Researcher: The target is a SPOR domain-containing protein from Propionibacteriales: MYDGAVILESLRVGTELGEIPLVVRKLSRYAMSTASADQPKVWSVLEFGVDDSRAEDLAKTLSEALDAPGWYADFHNDDEIFVVFPGRVFRYARGDSGARAEAQEFGRTLKIPEPQLDWTF

The starting nanobody, numbered sequentially rather than by antibody convention: DVQLQASGGGSVQAGGSLRLSCVASQNLDNFRELGWYRQVPGSQRERVALIWDGKIEYAGSVEGRFTISRDNAKNSIYLQMNNLKPEDSAVYYCRAYGLPAYWGQGTQVTVSS

Predicted structure:
Amino acid sequence: MYDGAVILESLRVGTELGEIPLVVRKLSRYAMSTASADQPKVWSVLEFGVDDSRAEDLAKTLSEALDAPGWYADFHNDDEIFVVFPGRVFRYARGDSGARAEAQEFGRTLKIPEPQLDWTF
Amino acid sequence: DVQLQASGGGSVQAGGSLRLSCVASQNLDNFRELGWYRQVPGSQRERVALIWDGKIEYAGSVEGRFTISRDNAKNSIYLQMNNLKPEDSAVYYCRAYGLPAYWGQGTQVTVSS
């Protein structure tokens, strides 16, 4: 099972994530000191699990649902991580610092604040 | 805002032990991931140990020597470091991640041969 989080405010208005079963781990809301001028100051965070067989489908769905300009979602298991941006999916082995750096550079092109480009290793 | 206070670093001879502590300003259950990372000057931070979704992961270089643990009542995570080697010398940072990441200020570990 992959585990990750998505910020509900990061999804385009009208998005529905109903076709891929998610295990809801936690729902939370809190103020974000790292929010950019283009991001809301309060984030609603869904922490979830998704079955291994559906992880790739979820990554594609999220890549199509994430709002521009600069948001991402991440989820991982013991071996691999998905880092998902609007229109782009990175999938790489855990601990691959080169692949992580490539995904971070892509996030910078979307103007995602540097403190947010600090997802799971 | 989240604050993490790391402590327990120091100097030790090779083969020795140290125990690092990190106190969070919030309940540890508020975070997806809790971990310890280390950094040598001029290098990027590397993962040492991680707690996520009830699982524990270690870097291969520390597996069997280091143990991460948590105490929810004290809002604290720990890193027990046994059989220390000179290559373990680094600044050790605790991290709590739940979008975004929060970092402790670091604690220096120095292992002499």

Modeller: All structures and binding outcomes here are computed predictions, not measurements.

Researcher: Binder R95 hydrogen-bonds to the target's D118 and W119 backbone, Y97 contacts target D74 and W119, and F31 has no steady partner. Does F31L/R95P/Y97N change the hold?

Modeller: Yes, it is predicted to lose much of its hold, with no reliable placement. Proline cannot reproduce arginine's hydrogen bonds, which may contribute.

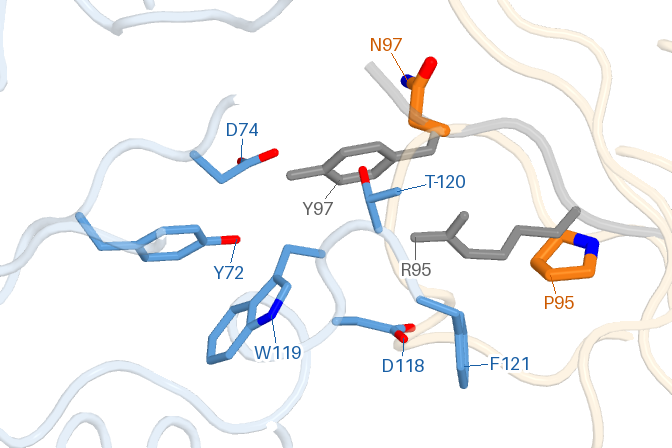
Y97N/R95P overlaid on the earlier pose near target D74 and W119, with old side chains gray, new ones orange and target residues blue. Each close-up shows one of several predicted models, with close polar atoms joined by dashes; the text counts only contacts that most of the models share.

Researcher: Binder W52 rests against target D3, H76 and N77, while D53 pairs with target R25 but sits near D3. Is W52S/D53S/Y97H a help or a hindrance?

Modeller: Neither, really, in the prediction, so the incumbent stays. S52 loses contact, while S53 hydrogen-bonds to target E47 and H97 to target D118. Gains may offset losses.

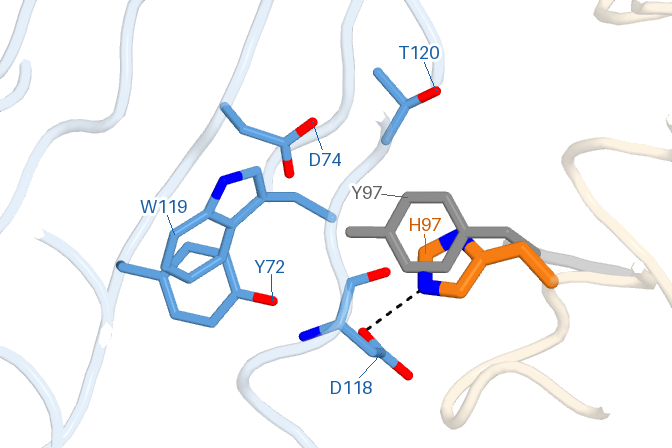
Y97H near target D74 and D118.

Researcher: Binder N30 only grazes target K26. Should I worry about N30R/D53S/Y97W?

Modeller: No, predicted binding improves greatly, and this becomes the incumbent. R30 lies against target Y30, S53 hydrogen-bonds to target D3, and W97 meets target D118 and W119. Added packing and less repulsion from D3 may both help.

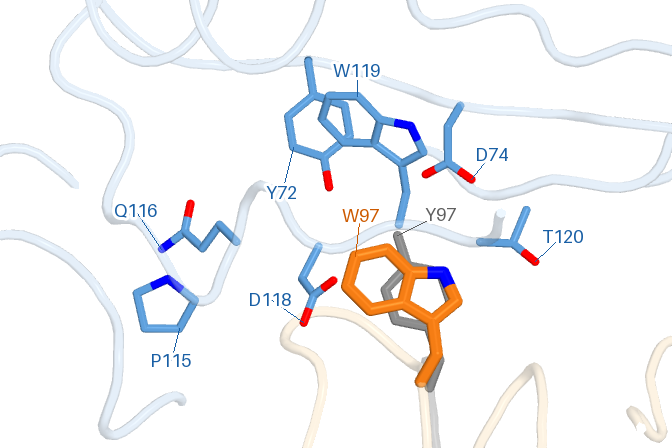
Y97W near target D118 and W119.

Researcher: Binder L99 touches target I7, W43, Y72 and Q116, and P100 touches target T34 and P115. How does W97Y/L99I/P100Q compare?

Modeller: It is predicted to bind more tightly and is carried forward. Y97 regains its hydrogen bond to target D74, I99 nestles among target A5, I7, M32, W43 and V45, and Q100 hydrogen-bonds to target T34. The combination plausibly suits a hydrophobic patch with polar edges.

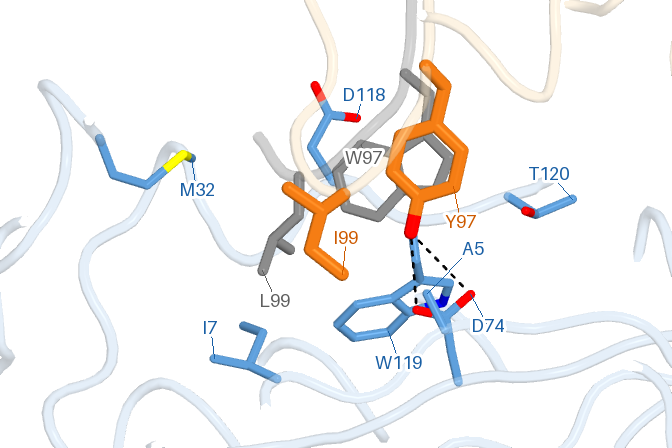
L99I/W97Y near target I7, M32 and D74.

Researcher: Binder E33 hydrogen-bonds to target H76 and T120, and R95 now also leans on target F121. Does E33S/R95Q hold differently?

Modeller: Yes, its modelled hold is far weaker. S33 has no steady partner, and Q95 merely brushes target D118. Both side chains probably fall short of the old hydrogen-bond partners.

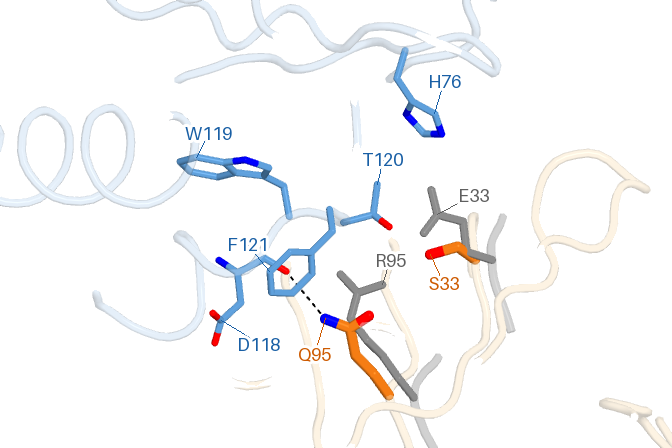
R95Q/E33S near target H76, D118 and T120.

Researcher: Binder S53 now just skims target D3, while R95 and Y97 bond to the target's backbone and D74, respectively. Your verdict on S53N/R95S/Y97I?

Modeller: A large predicted hindrance. N53 hydrogen-bonds to target D3 and I97 touches target T120, but S95 disengages. Losing the backbone and D74 bonds likely outweighs the gains.

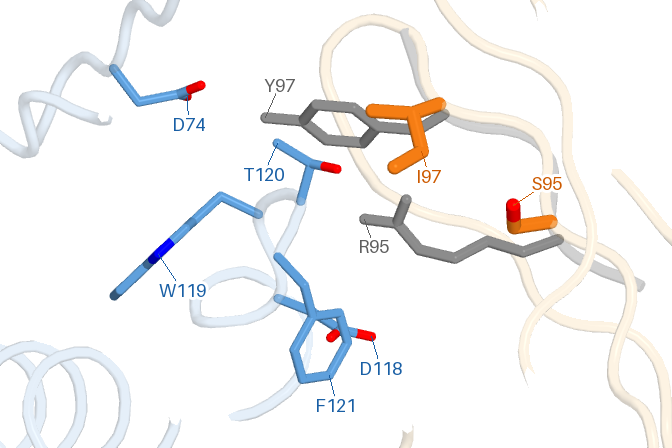
Y97I/R95S near target D74, W119 and T120.

Researcher: Binder L50 scarcely reaches target R94, and I99 occupies the hydrophobic patch. Might L50M/I99P wreck binding?

Modeller: No, it is expected to enhance it, and becomes the incumbent. M50 makes only glancing contacts, P99 sits against target Y30, M32, W43 and V45, and Y97 adds packing against target D74. Proline may steady the loop, though its contribution is not isolated.

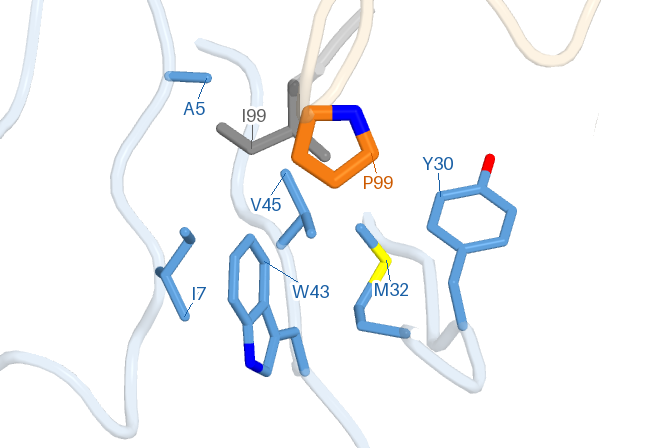
I99P near target Y30, M32, W43 and V45.

Researcher: Binder R32 lies against target G4, A5 and E47 and forms a salt bridge with D74. The binder's S53 and Y97 hydrogen-bond to target D3 and D74. How does R32Y/S53D/Y97F compare?

Modeller: Predicted binding is far weaker, with no dependable pose. Removing the charge and hydroxyl that face target D74, while returning an acid beside D3, probably suits this acidic surface poorly.

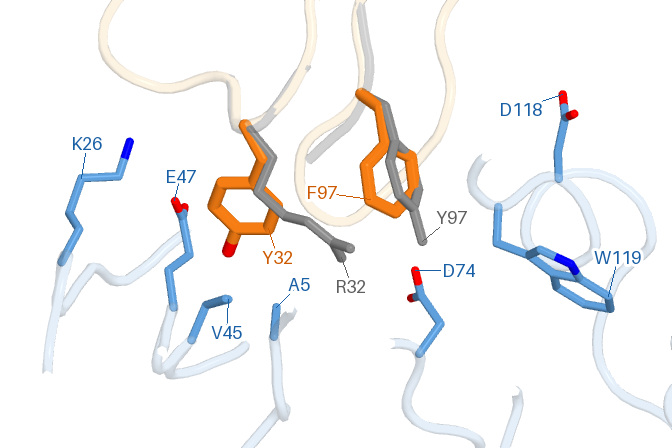
R32Y/Y97F overlaid on the earlier pose near target E47 and D74.

Researcher: Binder Q100 contacts target M32 and T34, beside P99's patch, and R95 grips the target's backbone. Does R95V/P99M/Q100N alter the hold?

Modeller: Yes, the computed hold drops sharply, and the new contacts are uncertain. Valine's side chain cannot hydrogen-bond, which is one plausible cause.

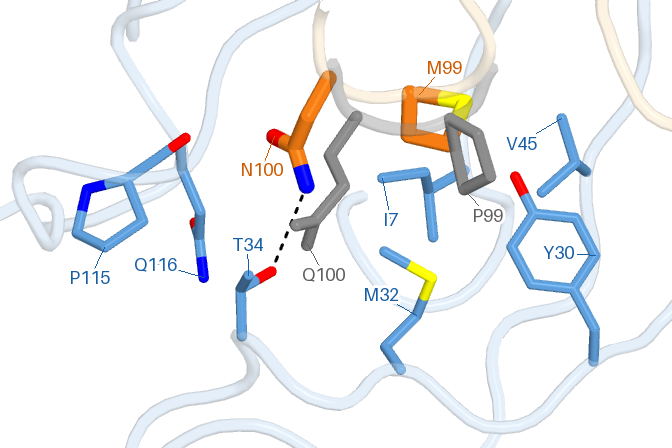
P99M/Q100N near target M32 and T34.

Researcher: With binder S53 bonded to target D3 and Y97 to target D74, is S53R/Y97H a help, a hindrance or neither?

Modeller: A predicted hindrance. R53 forms a salt bridge with target D3 but approaches the target's positive R25, and H97 only grazes target D118 and W119. Histidine appeared in an earlier candidate without a net cost, so its effect may depend on the accompanying substitutions.

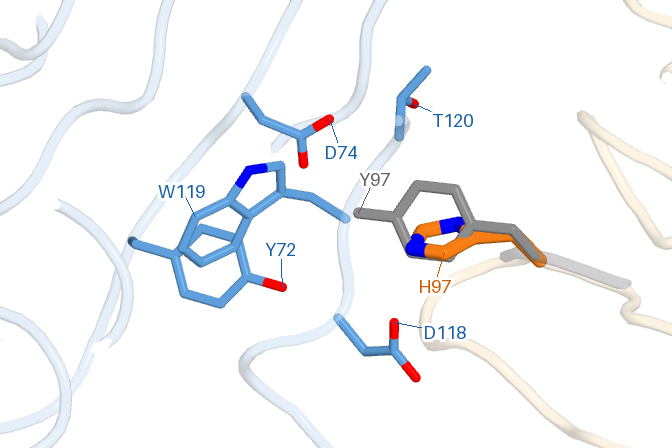
Y97H near target D74, D118 and W119.

Researcher: Binder K55 pairs with target D78, as R32 does with target D74 and S53 with target D3. Should R32Y/S53G/K55N worry me?

Modeller: Yes, binding is predicted to worsen greatly. Y32 rests against target A5, V45 and E47, but G53 and N55 find no lasting partners. Packing apparently cannot replace the polar bonds to those acids.

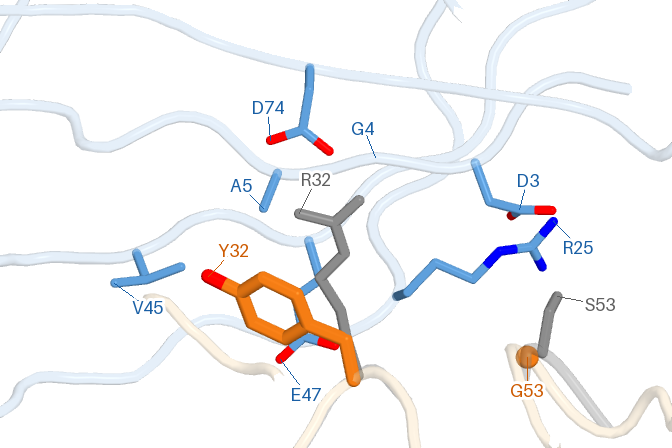
R32Y/S53G near target D3, E47 and D74.

Researcher: Binder W52 covers target D3, H76, N77 and D78, while K55 and R95 keep their salt bridge and backbone bonds. How does W52F/K55P/R95K compare?

Modeller: It binds far more weakly in the model. F52 touches target H76 and T120, and P55 loses the salt bridge. K95 bonds to the target's backbone at D118 but not W119, and sits near target R100. Binder Y97 also loses target D74, so the damage is probably shared.

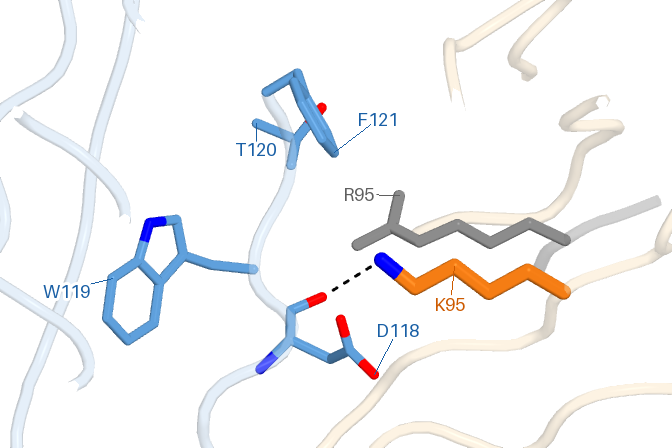
R95K near target D118 and W119.

Researcher: Binder F31 brushes target K26, with R32 and R95 still engaging target D74 and the backbone. Does F31I/R32K/R95K hold any differently?

Modeller: Yes, it is predicted to hold far less well, with no trustworthy placement. Lysine preserves the charge, so arginine's broad hydrogen-bonding tip may matter, although F31I could also disturb the loop.

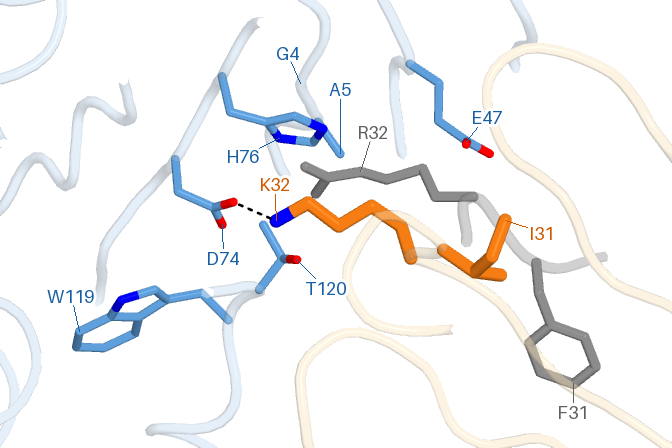
R32K/F31I near target E47 and D74.

Researcher: Binder D29 has a backbone hydrogen bond with target K26, while K55 and Y97 engage target D78 and D74. Your verdict on D29Y/K55I/Y97I?

Modeller: A major predicted hindrance. No clear pose emerges to explain it, but neither isoleucine can offer those acids a polar partner.

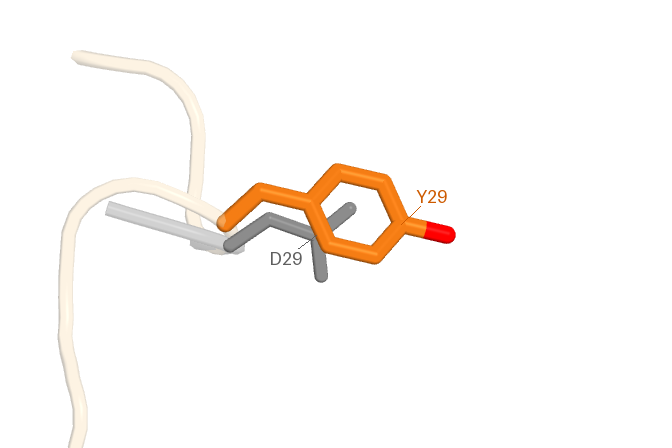
D29Y overlaid on the earlier pose, with no target residue close enough to draw.

Researcher: Binder R30 has backbone hydrogen bonds with target K26 and Y30, while R32 and S53 face target D74 and D3. Is R30Q/R32S/S53D cause for concern?

Modeller: Yes, expected binding falls steeply, leaving the contacts unresolved. Removing positive charges and adding an acid plausibly works against the target's nearby carboxylates.

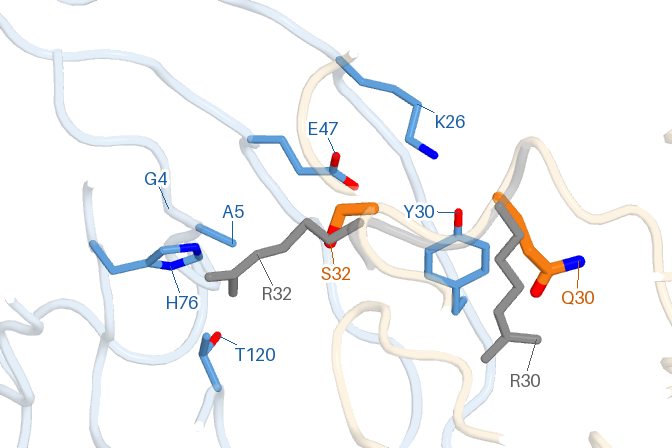
R32S/R30Q overlaid on the earlier pose near target K26, Y30 and E47.

Researcher: Binder E33 hydrogen-bonds to target T120, and Y97 contacts target D74 and W119. How does E33M/Y97M compare with the incumbent?

Modeller: Its predicted binding is much weaker, without a settled pose. Methionine is probably a poor stand-in for either hydrogen-bonding side chain.

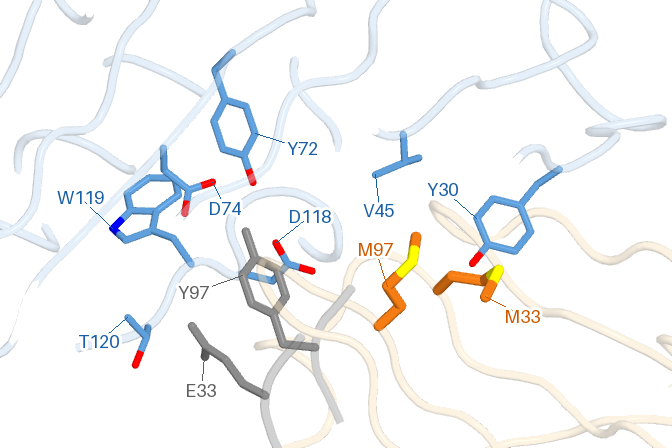
Y97M/E33M near target D74, W119 and T120.

Researcher: Which candidate is best overall?

Modeller: The one carrying N30R/L50M/D53S/L99P/P100Q, predicted to bind far better than the start, with a confidently modelled interface: DVQLQASGGGSVQAGGSLRLSCVASQNLDRFRELGWYRQVPGSQRERVAMIWSGKIEYAGSVEGRFTISRDNAKNSIYLQMNNLKPEDSAVYYCRAYGPQAYWGQGTQVTVSS

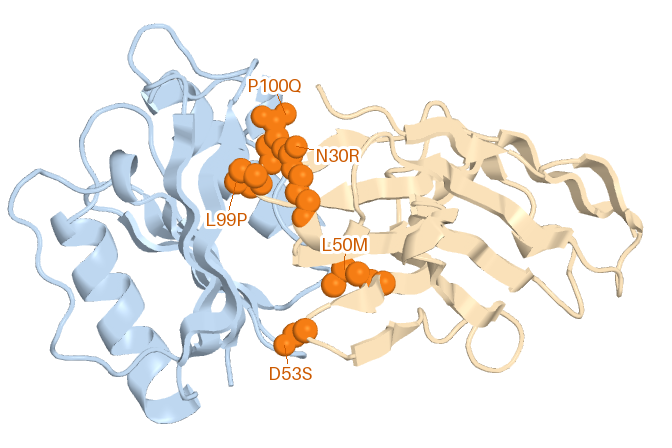
The final complex, with the target pale blue, the binder pale orange and side chains that differ from the start as orange spheres.

Researcher: What does this target want from a binder?

Modeller: The predictions favor arginine at binder position 32, facing target D74, and at 95, facing the target's D118 and W119 backbone. Every candidate replacing either fares far worse, even with lysine, though always alongside other substitutions.

At binder position 97 they favor tyrosine, reaching target D74 and W119, although tryptophan also appears in an improved candidate. Proline or isoleucine at 99 suits the hydrophobic patch around target M32, W43 and V45, with binder Q100 bonding to target T34 and R30 lying against target Y30.

They also favor keeping binder E33 for target T120, K55 for target D78, and a small, neutral serine at 53 between target D3 and R25. Avoid a charge there, and avoid trading the polar anchors for shorter or purely hydrophobic side chains.